Designing a minibinder for a pentapeptide repeat protein

The target is a pentapeptide repeat-containing protein from Curtobacterium.

Target sequence: MVSEPGPATATACPGADLSSVDLSTADLRLADLRGADLRDADLSETVFFGADLRSTDLRGADLREADLHAADLRGADLRGARLADADLSSARIDGADVSGADLSGARIEQMSVRGTALEPGALSVRSTDGTAVRVVLRLELPLGLTSPNCSDRVVTAPVGTTTVRCQIRTDARHGGRLEAPVDVVVAGQDS

Starting binder sequence: MGKLKPEYQKLYDKLLDKALKKYGDPYPVYDEVHDKMSKKIDDDKNYDIMVKQLKAKLFKKFKQ

All structures and binding outcomes here are predicted by computation rather than measured in a laboratory.

1. Does the F59L variant bind the target less well than the starting design? Yes, it is predicted to bind less well. The binder's F59, in helix 3, rests against target P7, whereas leucine meets target A8 instead. Giving up the nonpolar proline ring may be the cost, and the starting design stays.

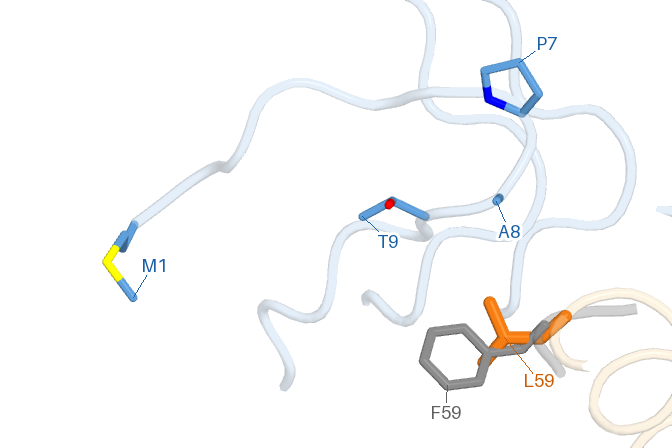
F59L beside target P7 and A8, with the old side chain gray, the new one orange and target residues blue. Each close-up shows one of several predicted models, with close polar atoms joined by dashes; the description keeps to bonds found in a majority of the models.

2. Weaker or stronger: the binder with F59A? Stronger, by prediction. Alanine keeps the contact with target P7 and adds A8, suggesting that a compact methyl group fits this loop better than a large ring. F59A is carried forward.

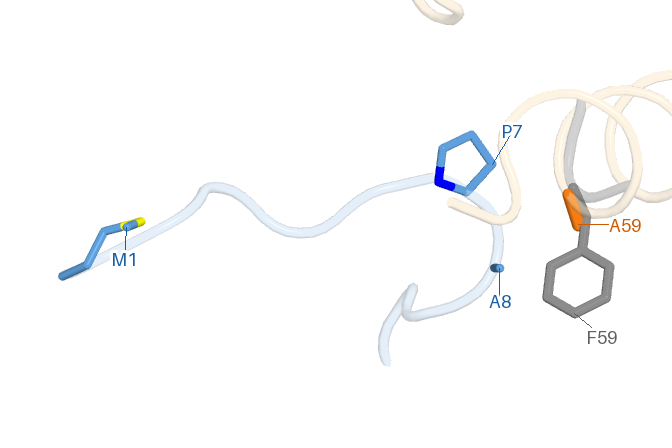
F59A with target M1, P7 and A8.

3. Is the F62D variant an improvement over the best design so far? No, predicted binding takes a large step backward. In helix 3, binder F62 lies against target P7. Aspartate touches target G6, P7 and A8 and hydrogen-bonds to the A8 backbone, but these extra contacts may not repay the cost of placing a charge against a largely nonpolar loop.

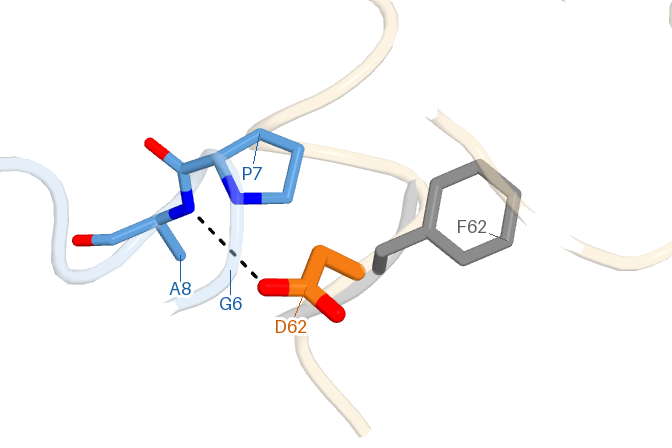
F62D with target G6, P7 and A8.

4. How do D31N, K39H and A59G together rate for binding? Most likely harmful, the prediction says. Binder N31 retains aspartate's contacts with target F49 and H69, and binder H39, like lysine, only grazes target Q110. Glycine loses hold of target P7 and A8, while binder D44 loses its salt bridge to target R92. Either loss could outweigh new contacts along helix 2, but no single mutation can be blamed.

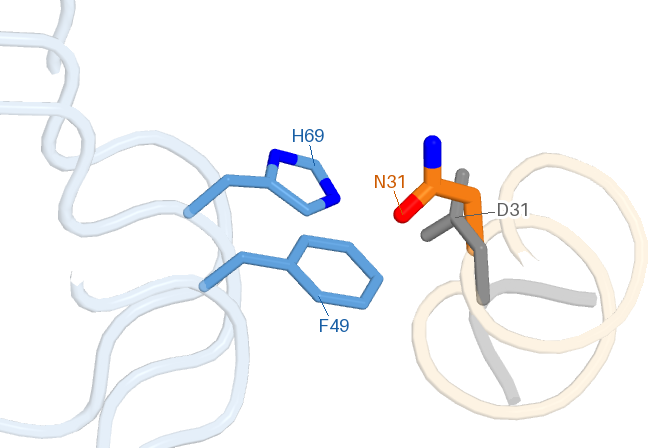
D31N with target F49 and H69.

5. After Y27R, A59V and F62V, does the binder bind more or less avidly? Far less avidly, the modelling suggests. Beforehand, binder Y27 lies against target R29, L30 and F49 and hydrogen-bonds to the P5 backbone, while binder A59 and F62 meet target P7. Removing two aromatic rings may undermine this patch, but the variant cannot be placed reliably, so its contacts are unknown.

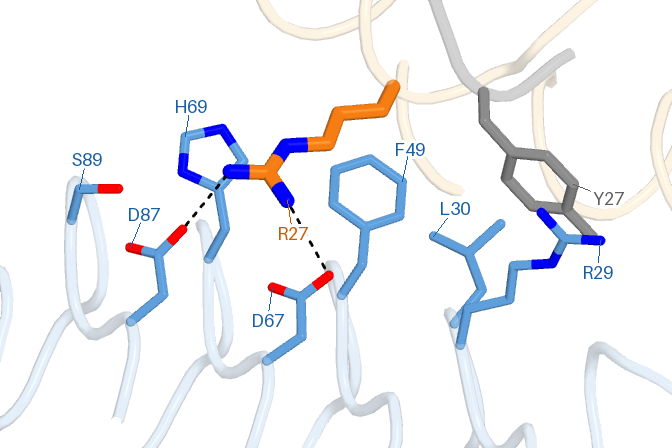
Y27R with target residues including R29, L30 and F49.

6. Does the P26I variant bind less well than the best design so far? Yes, far less well in the prediction. Binder P26, in helix 2, sits against target P7, whereas isoleucine only brushes target L30. Binder K55 and L58 also lose their packing against target L30 and P7, respectively, so the proline may help seat both helices.

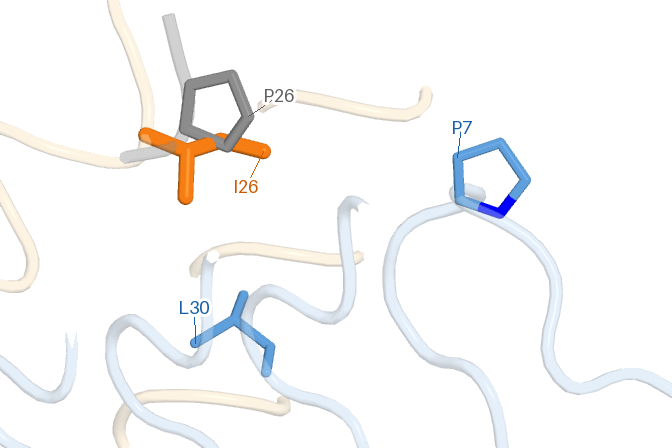
P26I with target P7 and L30.

7. Weaker or stronger: the binder with K55H? Much weaker, as computed. From helix 3, binder K55 lies along target L30 and hydrogen-bonds to the backbone of target G50. Histidine keeps the packing but loses the bond, perhaps because it lacks lysine's reach. Binder Y27 also shifts its hydrogen bond from the backbone of target P5 to that of G6.

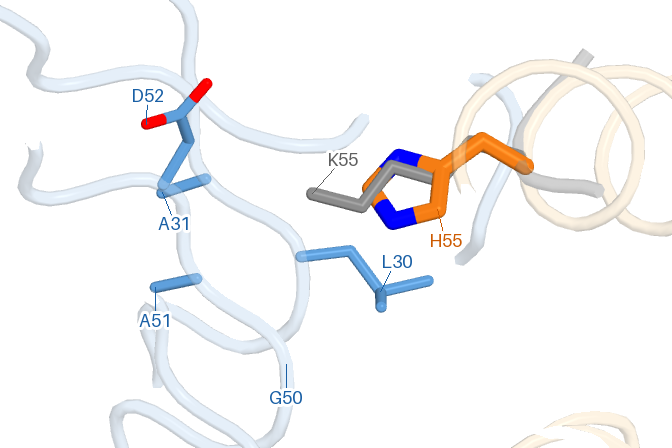
K55H with target residues including L30 and G50.

8. Is the K63I variant an improvement over the best design so far? No, it is a major setback for predicted binding. Binder K63 sits in a loop and only skims target A8, and the isoleucine variant has no dependable bound arrangement. So slight a contact does not explain the result.

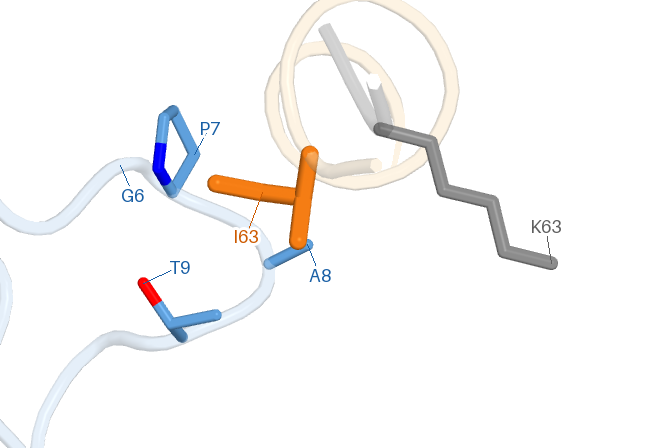
K63I laid onto the earlier design's pose, with target G6, P7, A8 and T9.

9. How do D44Q, L58I and F62Q together rate for binding? Very harmful, the prediction indicates. Binder D44 forms salt bridges with target R74, R92 and R114, which neutral glutamine cannot make, while binder L58 and F62 both touch target P7. These helix 3 mutations may therefore disturb two patches at once, though no trustworthy complex emerges and their effects cannot be separated.

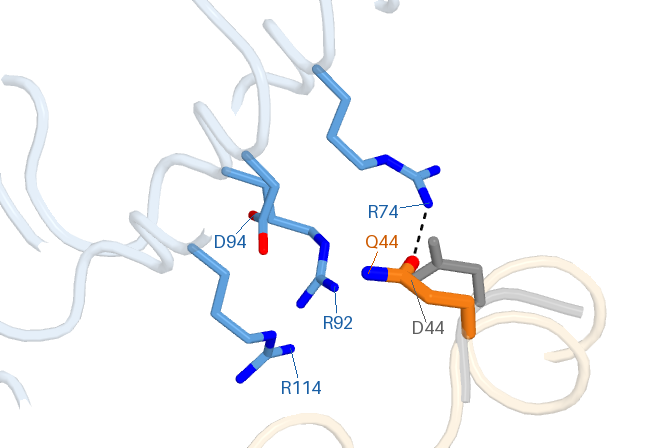
D44Q with target R74, R92, D94 and R114.

10. After S38L, does the binder bind more or less avidly? More avidly, it seems from the model. Binder S38, in helix 2, has no lasting contact with the target. Leucine reaches target S90 and R92, plausibly using the hydrocarbon stretch of the arginine, and binder D35 gains hydrogen bonds to target H69 and S90. S38L joins F59A in the best design so far.

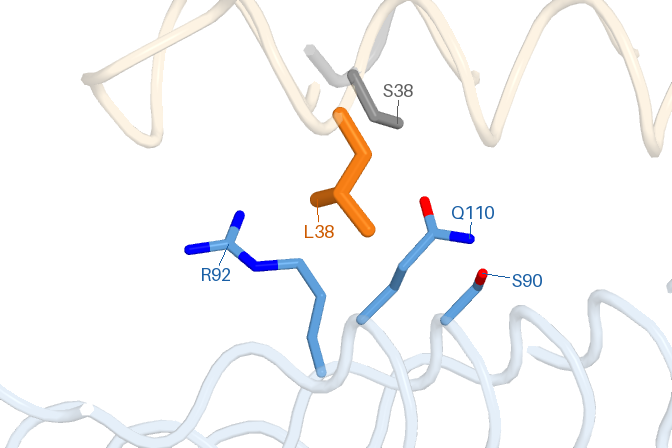
S38L with target S90, R92 and Q110.

11. Does the variant with Y27F, D31Y and H34Y bind less well than the best design so far? Yes, it is expected to bind less well. All three helix 2 positions keep their packing, but binder F27 loses the hydrogen bond to the backbone of target P5, and binder Y31 loses the one to target H69. Binder Y34 gains a bond to the backbone of target S90. Elsewhere, binder L38 parts from target R92, and binder D48 from target R54. The added bulk may shift the fit, though no mutation is tested alone.

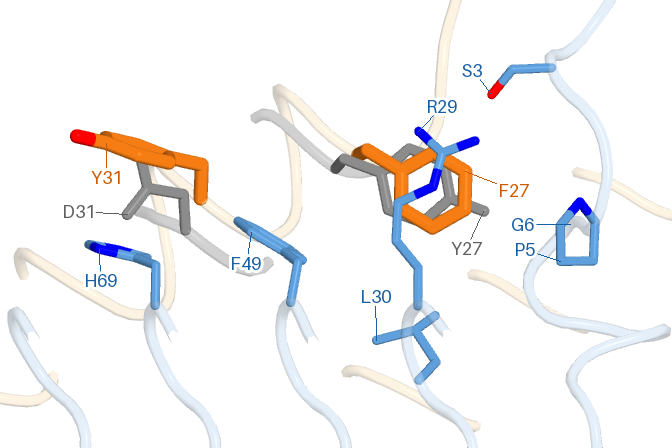
Y27F and D31Y with target residues including P5, F49 and H69.

12. Weaker or stronger: the binder with P28A, D31G and K45E? Stronger, according to the prediction. Binder positions 28 and 45 make no stable target contact before or after. Glycine gives up aspartate's hydrogen bond to target H69 and most of its contact with target F49, while binder D35 now settles against that histidine. The contacts do not clearly explain the gain or single out a mutation. All three are carried forward.

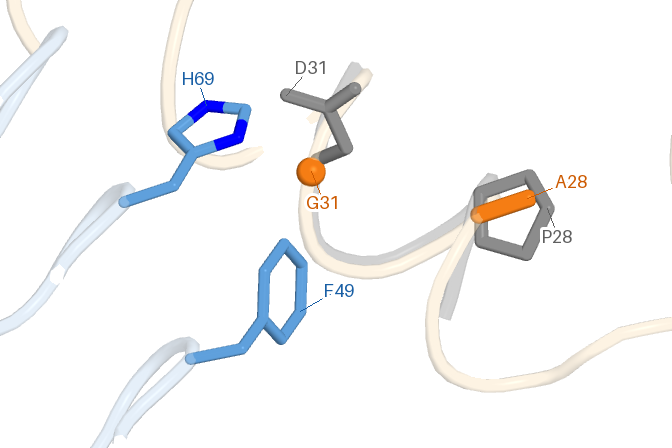
D31G and P28A with target F49 and H69.

13. Is the variant with Y30L, D44W and D48I an improvement over the best design so far? No, computed binding falls sharply. Binder Y30 covers target L30, F49 and G50, while binder D44 and D48 between them pair with target R54, R74, R92 and R114. The variant finds no convincing placement. Hydrophobic replacements probably suit these arginines poorly, although losing the tyrosine ring may also matter.

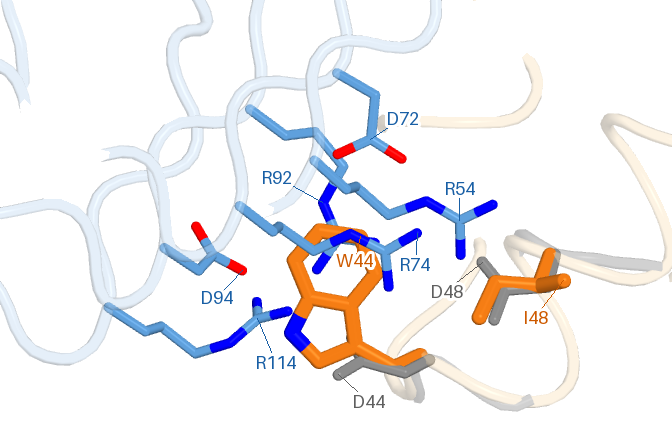
D44W and D48I laid onto the earlier design's pose, with target residues including R54, R74, R92 and R114.

14. How do Y27S, Y47F and K55H together rate for binding? Most likely very harmful, going by the model. Serine trades tyrosine's broad packing for glancing contact with target R29 and F49. Binder F47 keeps target R92 but loses R74, and binder H55 again lacks the bond to target G50. K55H alone is already damaging in round 7, so the share of the other mutations is uncertain.

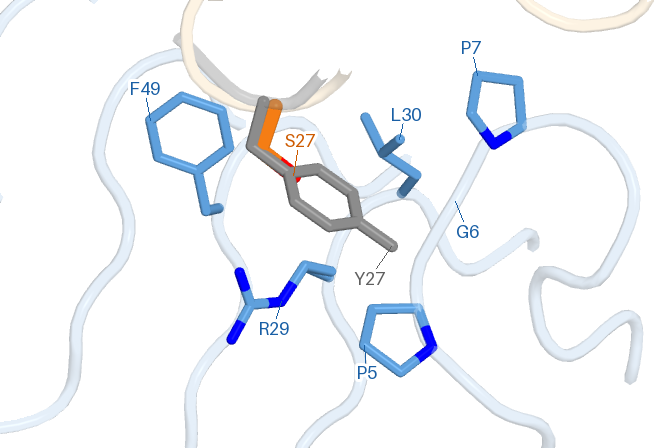
Y27S with target residues including R29, L30 and F49.

15. After L38F, K39E and Q53Y, does the binder bind more or less avidly? Apparently neither; predicted binding looks unchanged. Binder F38 keeps target S90 and R92 and adds S112, binder E39 hydrogen-bonds to target Q110, and binder position 53 stays out of contact. Meanwhile, binder H34 loses target S90 and binder Y47 loses target R74. Gains and losses may cancel, and the mutations are not kept.

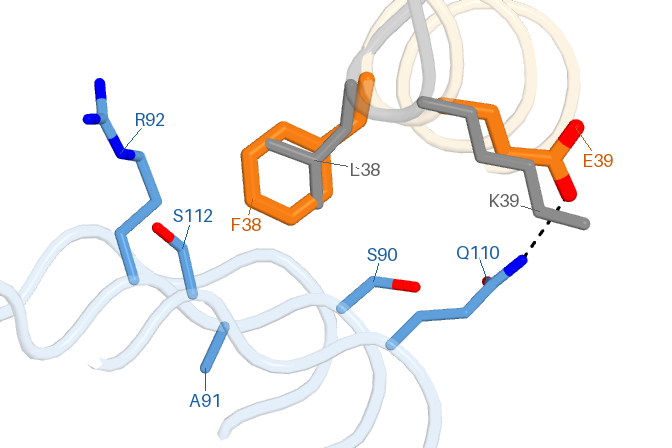
L38F and K39E with target residues including S90, R92, Q110 and S112.

16. Does the variant with K39E alone bind less well than the best design so far? No, it is predicted to bind about as well. Binder K39 leans on target Q110, which glutamate scarcely reaches. Neither that contact nor the positive charge seems important, and lysine stays.

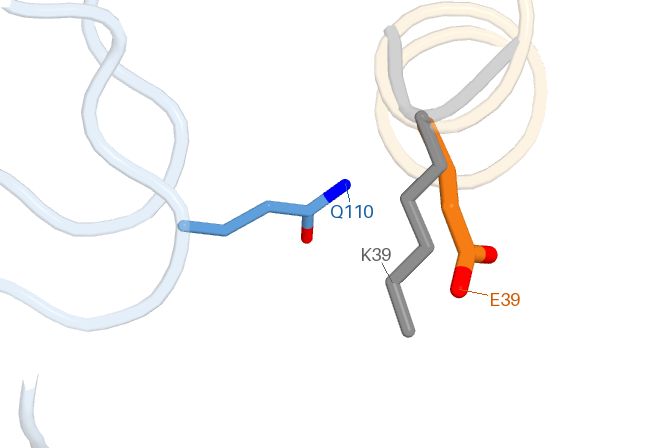
K39E with target Q110.

17. Weaker or stronger: the binder with A59P? Weaker, as modelled. Proline loses alanine's contacts with target P7 and A8, and binder P26 also separates from target P7. Lacking a backbone amide hydrogen, proline may distort helix 3 where it meets this loop.

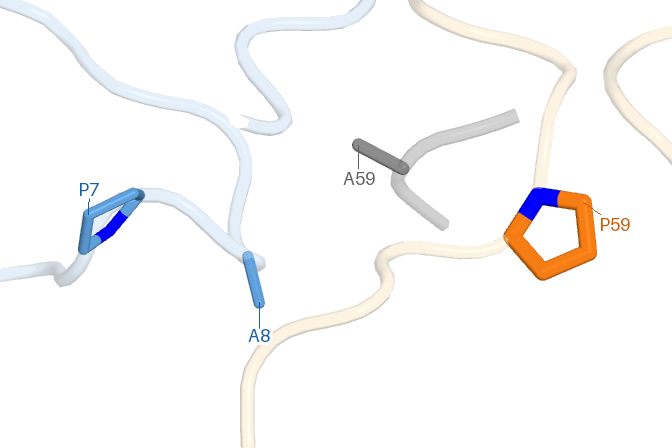
A59P with target P7 and A8.

18. Is the Y27W variant an improvement over the best design so far? No, its predicted binding is on par. Tryptophan preserves the contacts with target R29, L30 and F49 and extends to G6 and P7, while binder F62 regains contact with target P7. The site appears to accept a larger aromatic ring without rewarding it, and tyrosine stays.

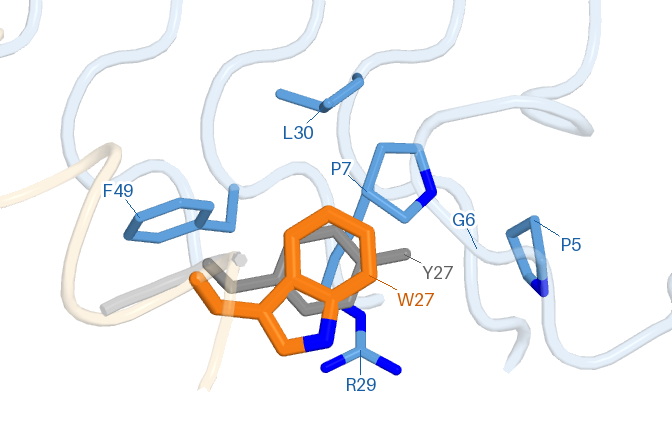
Y27W with target residues including G6, P7, R29, L30 and F49.

The best design overall comes from round 12 and carries P28A, D31G, S38L, K45E and F59A. It is predicted to bind far better than the starting design, with a confidently modelled interface.

Final binder sequence: MGKLKPEYQKLYDKLLDKALKKYGDPYAVYGEVHDKMLKKIDDDENYDIMVKQLKAKLAKKFKQ

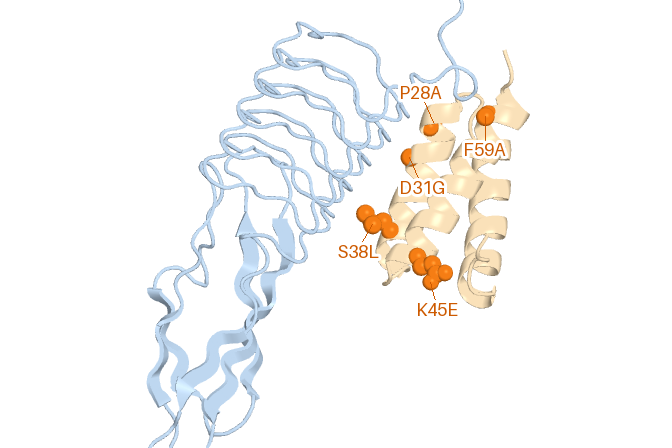
The final complex, with the target pale blue, the binder pale orange and side chains that differ from the start as orange spheres.

The predictions favor a binder that lays helices 2 and 3 across the target's loops. Around target P7 and A8, they favor close nonpolar contact from binder P26, L58 and a small alanine at 59. The target's R29, L30, F49 and G50 patch suits aromatic rings, with tyrosine or tryptophan at binder position 27 and tyrosine at 30, plus a long lysine at 55 to reach the target backbone.

Toward the target's arginines, the favored design has aspartates at binder positions 44 and 48 and tyrosine at 47, although these, like position 30, are only changed in combination. A hydrophobic leucine at binder position 38 adds packing against target S90 and R92. Nearby, binder H34 rests on target A70 and S90, and binder D35 hydrogen-bonds to target H69 and S90. Binder position 39 tolerates either charge.

On the binder, the predictions argue against isoleucine at 26 or 63, histidine at 55, leucine or proline at 59, aspartate at 62, and combinations that strip the acidic groups facing the target's arginines. They also caution against chasing contacts alone, since a side chain can touch more of the target without improving predicted binding.